# Designing a minibinder for a Megamonas DUF3783 protein

The surface we are looking at was a patch of exposed phenylalanines, bordered by loops and by positively charged lysines and arginines. It belonged to our target, a DUF3783 domain-containing protein from Megamonas, and an 85-residue minibinder covered it with two helices.

The target: MKKNIQEMILLYNFTDELRLMEIKTLLEAMKIKVITVDKEEHYQKIGYLFGLKGFNKVQPTNEEVLNFEYELMMFHNFTKPRLDNVLKAMREKNLQVPICKAVVTTFNRFWSIARVCHALEKEHLAMQKQDA

The starting binder: SPRADYEALLPFQDMLKGAKDKKDDIEFYKDVTEEFIVALQKKNKKFSKEFEKLLKQLDKASSIKDIKKTLSDLIKLQEEIMAAQ

Predicted complex (target, then binder):
Amino acid sequence: MKKNIQEMILLYNFTDELRLMEIKTLLEAMKIKVITVDKEEHYQKIGYLFGLKGFNKVQPTNEEVLNFEYELMMFHNFTKPRLDNVLKAMREKNLQVPICKAVVTTFNRFWSIARVCHALEKEHLAMQKQDA
Amino acid sequence: SPRADYEALLPFQDMLKGAKDKKDDIEFYKDVTEEFIVALQKKNKKFSKEFEKLLKQLDKASSIKDIKKTLSDLIKLQEEIMAAQ
């Protein structure tokens, strides 16, 4: 079959260690490769973090720690139904699904994690303002 | 946005500077370049014929040099799109 297609999920800014381990355990039980990223790697390209071909490690910045308050969950190599199954499985285990979610695209794999976070935060805040 | 899309092309262009003329690498970088062209074509339907010309050019590419040329032309087209808005 297609055994070289590996579903992968990146988890960034999960500060509750027990919550992180419960989510990781669930995802690994579903045969999903889990990538956890330290807060200080905010400058790093998504493609490098996922281990995609052609990406080299980018040098760290010395000036700024990302002030992103949300948990980030990124999906790679998922079909829509399979992605929905992951979210459903989390809800069934009373694991709150993060607000900030994205799939890896041709474009955003070249972005830093900070840039993805900024785009998703801006999107989330715009939705809240629309409700006001 | 057209600008955010453009800013993804530049790091990909840098990635190609390290690419070698190996069959597997040529196939890989052709695939990635095609993905960019197809995605940008869908976002910029007014320029669909220009993107089709790039796809035909890419199909003939047989070296990293050929792929770099197609990517350079794609970057120019994206710059034109940004200027037209």

Every structure and binding outcome here was computed, not measured.

## P11->D and M15->R

We begin on the binder's first helix, where P11 and M15 both touched target F110, and M15 also reached G54 and F55. Modeling suggested that, upon P11->D and M15->R, the binder lost much of its affinity. No reliable bound arrangement emerged, perhaps because two charges had replaced nonpolar contacts.

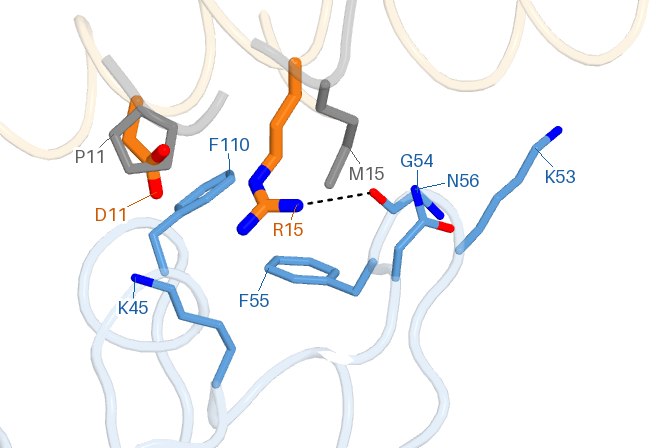
P11->D and M15->R near target G54, F55 and F110, with old side chains gray, new ones orange and target residues blue. Dashes in these pictures mark polar contacts in a single prediction; a bond that most other predictions lack is treated as absent in the text.

## D5->L and D25->Q

Binder D5 rested on target F107, while D25, on the second helix, paired with target K53. Together, D5->L and D25->Q presumably made binding far inferior to that of the running best. This design could not be placed confidently, so no contacts explained the loss.

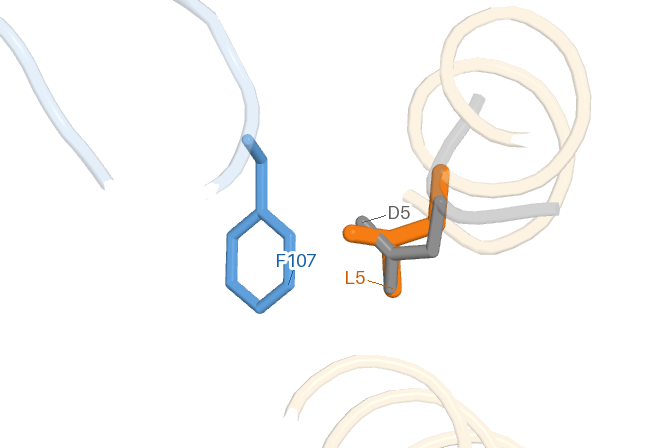
D5->L beside target F107.

## A4->S and F28->H

Next came A4->S, where alanine had grazed target W111 and R115, and F28->H, where phenylalanine had leaned on target K53. Predicted binding improved, and this design became the running best. S4 hydrogen-bonded to R115, while H28 stayed against K53. The new hydroxyl plausibly helped, though neither edit was tested alone.

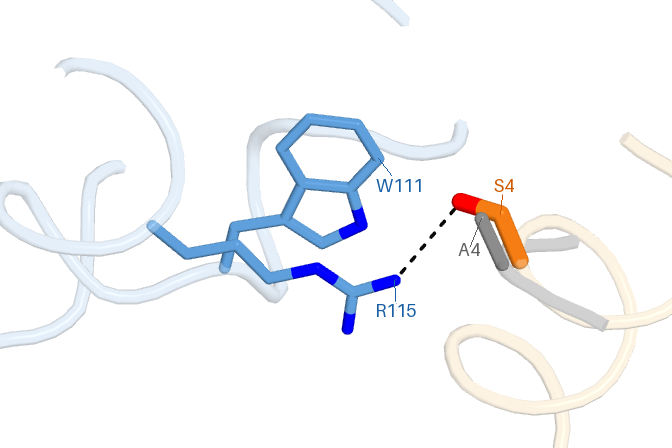
A4->S beside target W111 and R115.

## F36->L and K43->G

Binder F36 lay against target T106, F107 and F110, and binder K43 skimmed F107. Introducing F36->L and K43->G sharply lowered predicted affinity. L36 no longer reached F110, and G43 had no lasting contact. Reduced packing, or glycine loosening the helix, could have been responsible.

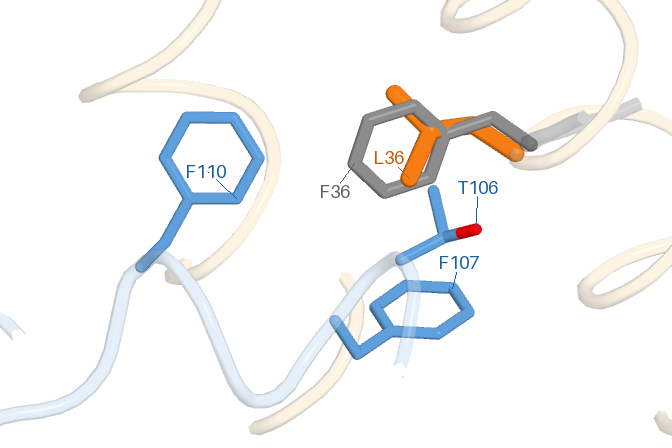
F36->L among target T106, F107 and F110.

## P11->E and I26->V

Binder P11 sat on target F110, whereas I26 had no regular partner. Upon P11->E and I26->V, modeling suggested a gain in affinity, and both edits were carried forward. E11 kept F110 and formed a salt bridge with target K45, binder A8 now met F110, and V26 remained uninvolved. Glutamate's length probably let it pack and pair at once, but its contribution was not isolated.

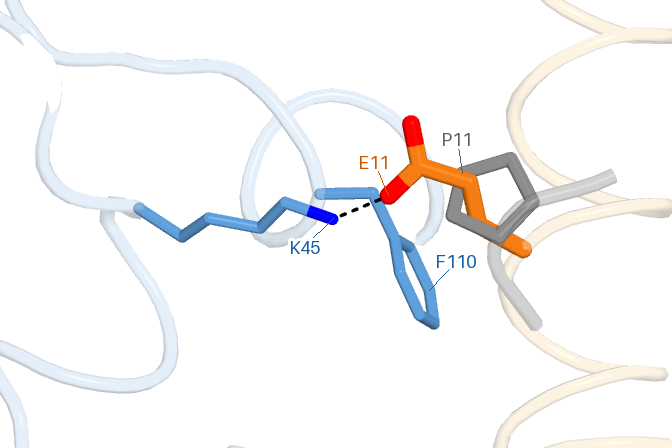
P11->E with target K45 and F110.

## D5->W and A8->I

Binder D5 and A8 shared target F107, with A8 also on F110. D5->W and A8->I presumably left binding inferior to that of the running best. Both kept those partners, and I8 added target W111, but salt bridges from binder E7 to target R115 and binder E35 to target R109 disappeared. The combined bulk may have shifted the helices.

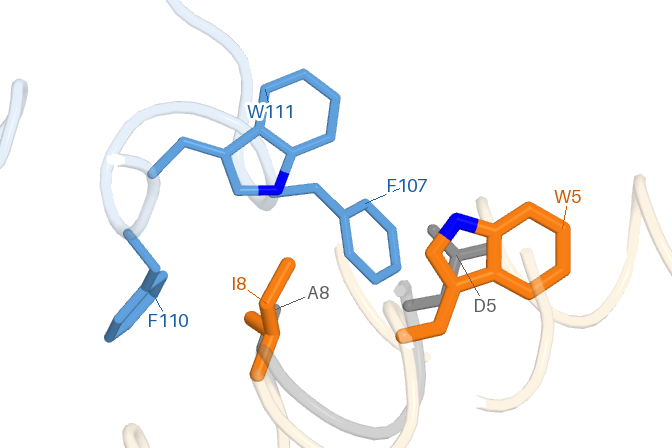
D5->W and A8->I against target F107, F110 and W111.

## M15->Y

The binder was then changed by M15->Y alone, where methionine had spanned target G54, F55 and F110. What followed was a severe impairment of predicted binding. Tyrosine touched the same residues, so the contacts offered no explanation. Possibly a rigid ring fitted less well than a flexible chain.

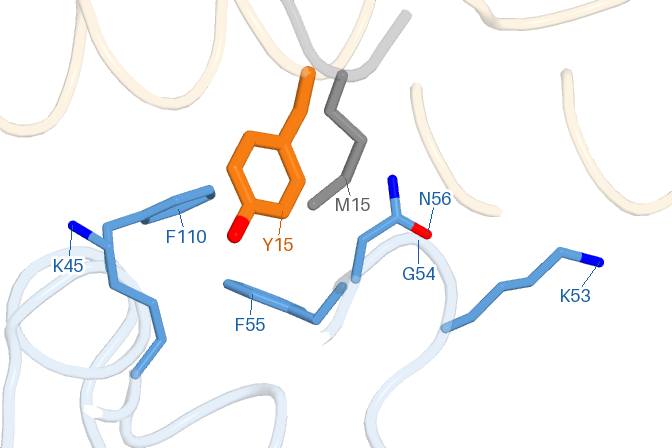
M15->Y near target G54, F55 and F110.

## D5->F and M15->Q

Recall that binder D5 touched target F107, and M15 touched target G54, F55 and F110. Introducing D5->F and M15->Q greatly lowered computed affinity. F5 stayed on F107, while Q15 hydrogen-bonded to the G54 backbone but left F55 and F110. That bond was probably a poor trade for nonpolar packing.

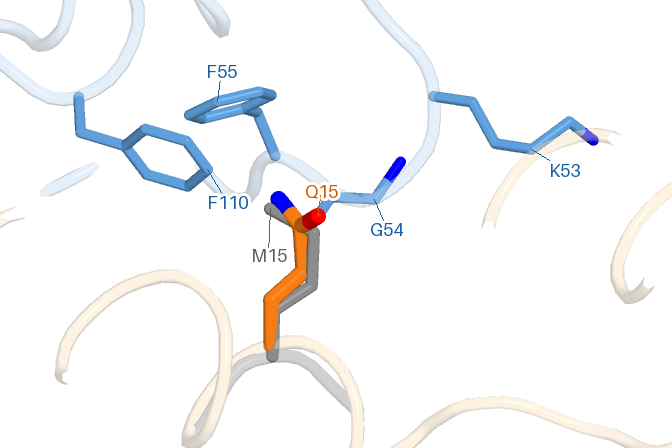
M15->Q near target G54, F55 and F110.

## A8->V

Binder A8 lay against target F107 and F110. Modeling suggested that, upon A8->V, the binder gained affinity, giving a new running best. Valine kept both partners and likely filled the space beside their rings better, although binder E7 lost its bridge to target R115. The earlier isoleucine may have been too large, or held back by W5.

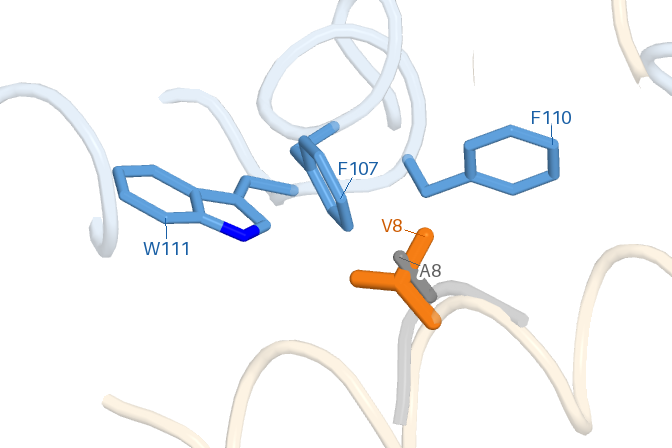
A8->V beside target F107, F110 and W111.

## E11->M

Binder E11 paired with target K45 and rested on F110. E11->M presumably left binding on par with the running best, and was not kept. Methionine retained only F110, and binder E35 lost its bridge to target R109. A charge at this position therefore seemed dispensable.

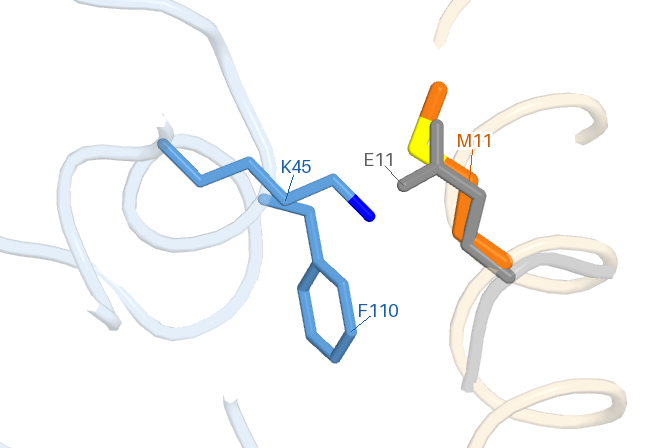
E11->M with target K45 and F110.

## E11->Q and F36->T

E11->Q changed the binder's partner for target K45 and F110, while F36->T replaced the ring against target T106, F107 and F110. The predicted net effect was negligible, and the running best stood. Q11 hydrogen-bonded to K45 and kept F110; T36 hydrogen-bonded to T106 and kept F107. These bonds may have offset lost contacts, suggesting that the ring was not essential.

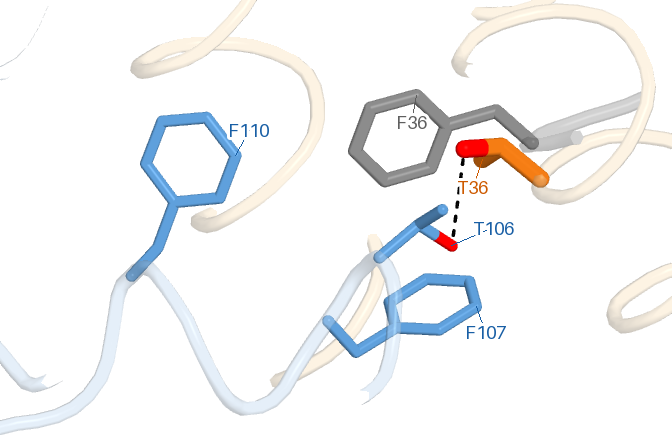
F36->T among target T106, F107 and F110.

## D25->E and K45->P

Binder D25 formed a salt bridge with target K53; the binder's own K45, in a loop, had no stable target contact. Introducing D25->E and K45->P roughly preserved predicted affinity, and neither was adopted. P45 stayed uninvolved and E25 only brushed K53, but binder D24 took over the bridge, perhaps compensating.

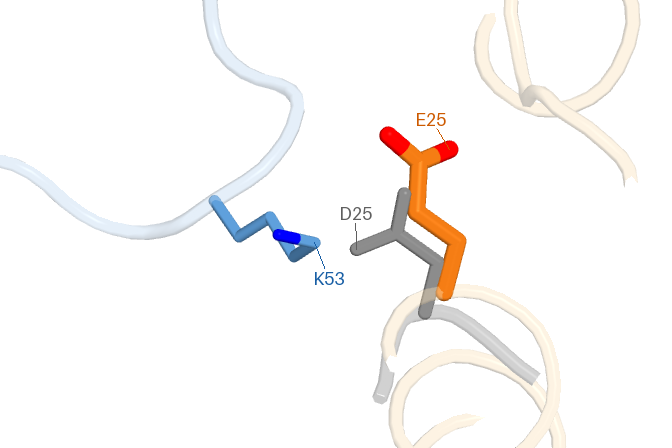
D25->E beside target K53.

## M15->T and D25->Y

Here binder M15 still covered target G54, F55 and F110, and D25 paired with target K53. Modeling suggested a large loss of affinity upon M15->T and D25->Y. T15 reached only G54, and Y25 lay against K53 without pairing charges. Either sacrifice could have mattered.

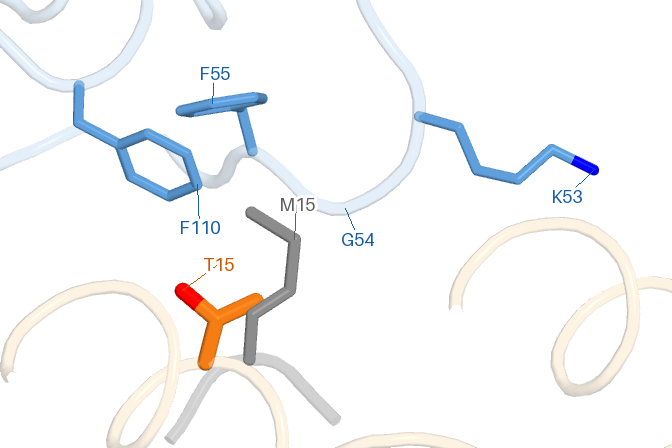
M15->T near target G54, F55 and F110.

## D5->L and V32->H

Binder D5 met target F107, and V32 just reached target T106 and R109. D5->L with V32->H presumably made binding far inferior to that of the running best. No dependable complex emerged. Histidine may have crowded the interface, but D5->L had accompanied the same result before.

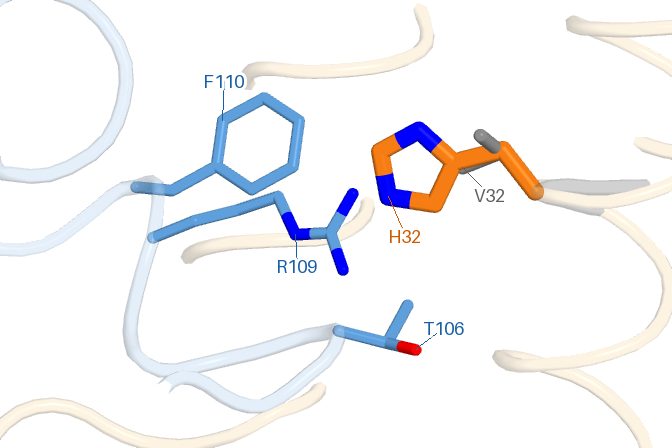
V32->H, laid onto the earlier design's pose, near target T106, R109 and F110.

## E11->I and D25->N

E11->I and D25->N neutralized the binder's partners for target K45 and K53, respectively. What followed was impaired binding in the prediction. I11 kept target F110, N25 hydrogen-bonded to K53, and binder D24 paired with that lysine. Removing two acids together may have weakened attraction to this positive rim.

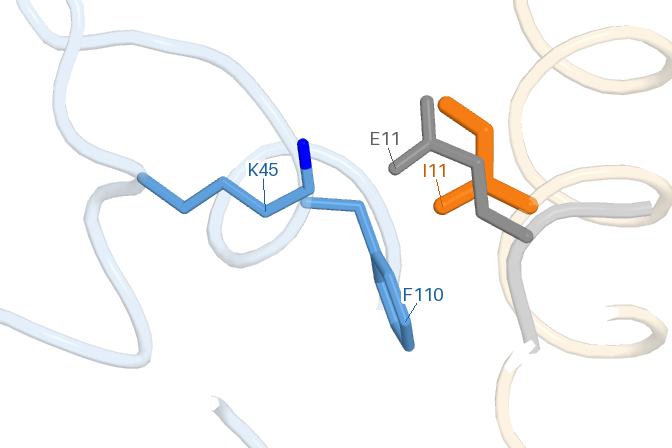
E11->I with target K45 and F110.

## F12->V and M15->N

Binder F12 and M15 shared target F110, with M15 also on G54 and F55. Introducing F12->V and M15->N lowered expected affinity steeply. Both still touched F110, and N15 hydrogen-bonded to the G54 backbone but lost F55. The smaller side chains probably buried less nonpolar surface.

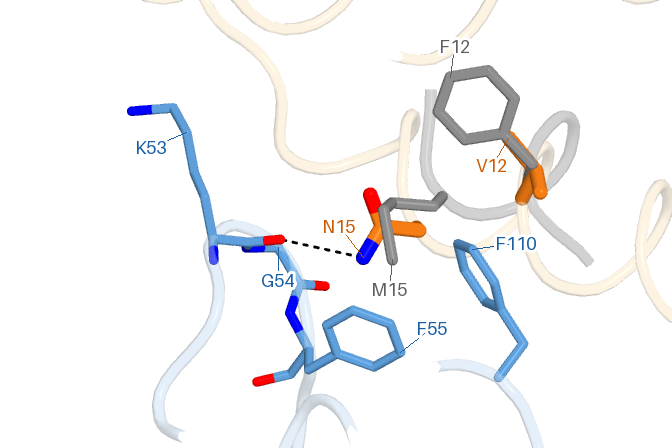
F12->V and M15->N near target G54, F55 and F110.

## F12->Y

Binder F12 leaned on target F110. Modeling suggested that, upon F12->Y, the binder retained about the same affinity, so the running best stayed. Tyrosine made the same contact, its ring apparently serving equally well.

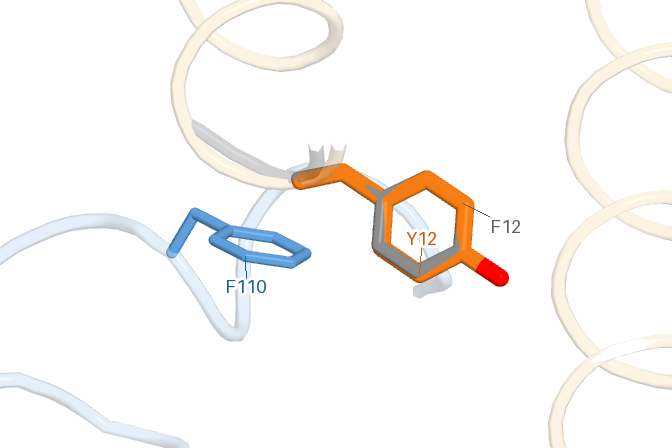
F12->Y against target F110.

## What this target wanted

The overall best design carried A4->S, A8->V, P11->E, I26->V and F28->H. Its interface was confidently modeled, and its predicted binding far surpassed the start.

Its sequence: SPRSDYEVLLEFQDMLKGAKDKKDDVEHYKDVTEEFIVALQKKNKKFSKEFEKLLKQLDKASSIKDIKKTLSDLIKLQEEIMAAQ

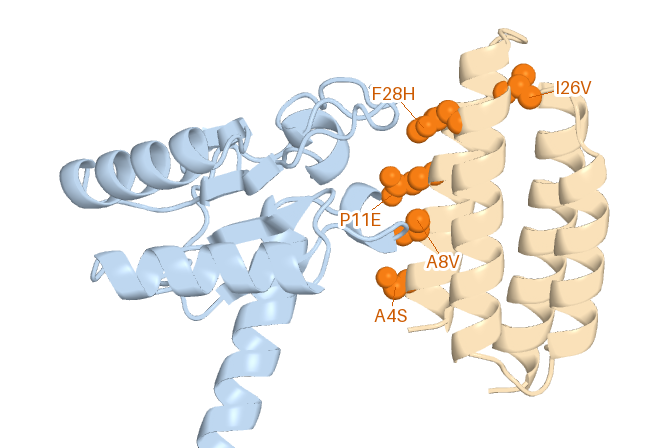
The final complex, with the target pale blue, the binder pale orange and side chains that differ from the start as orange spheres.

So what should we take away? The predictions favored nonpolar cover for target F107 and F110, supplied by binder V8, F12, F36, A39 and L40. Valine at position 8 was the only gain traced to one edit. Position 12 accepted either phenylalanine or tyrosine, and position 36 tolerated threonine alongside E11->Q. Most consistently, they favored methionine at position 15, spanning target G54, F55 and F110: every design replacing it fared far worse, although only tyrosine was tested alone.

Around that core, the favored design offered polar partners: binder S4 for target R115, E11 for target K45, D25 for target K53, and E35 for target T106 and R109. Individual salt bridges appeared negotiable. On the evidence of paired edits only, the predictions discouraged neutralizing binder positions 11 and 25 together, replacing D5 with a large hydrophobic residue, and combining F36->L with a glycine at helical position 43.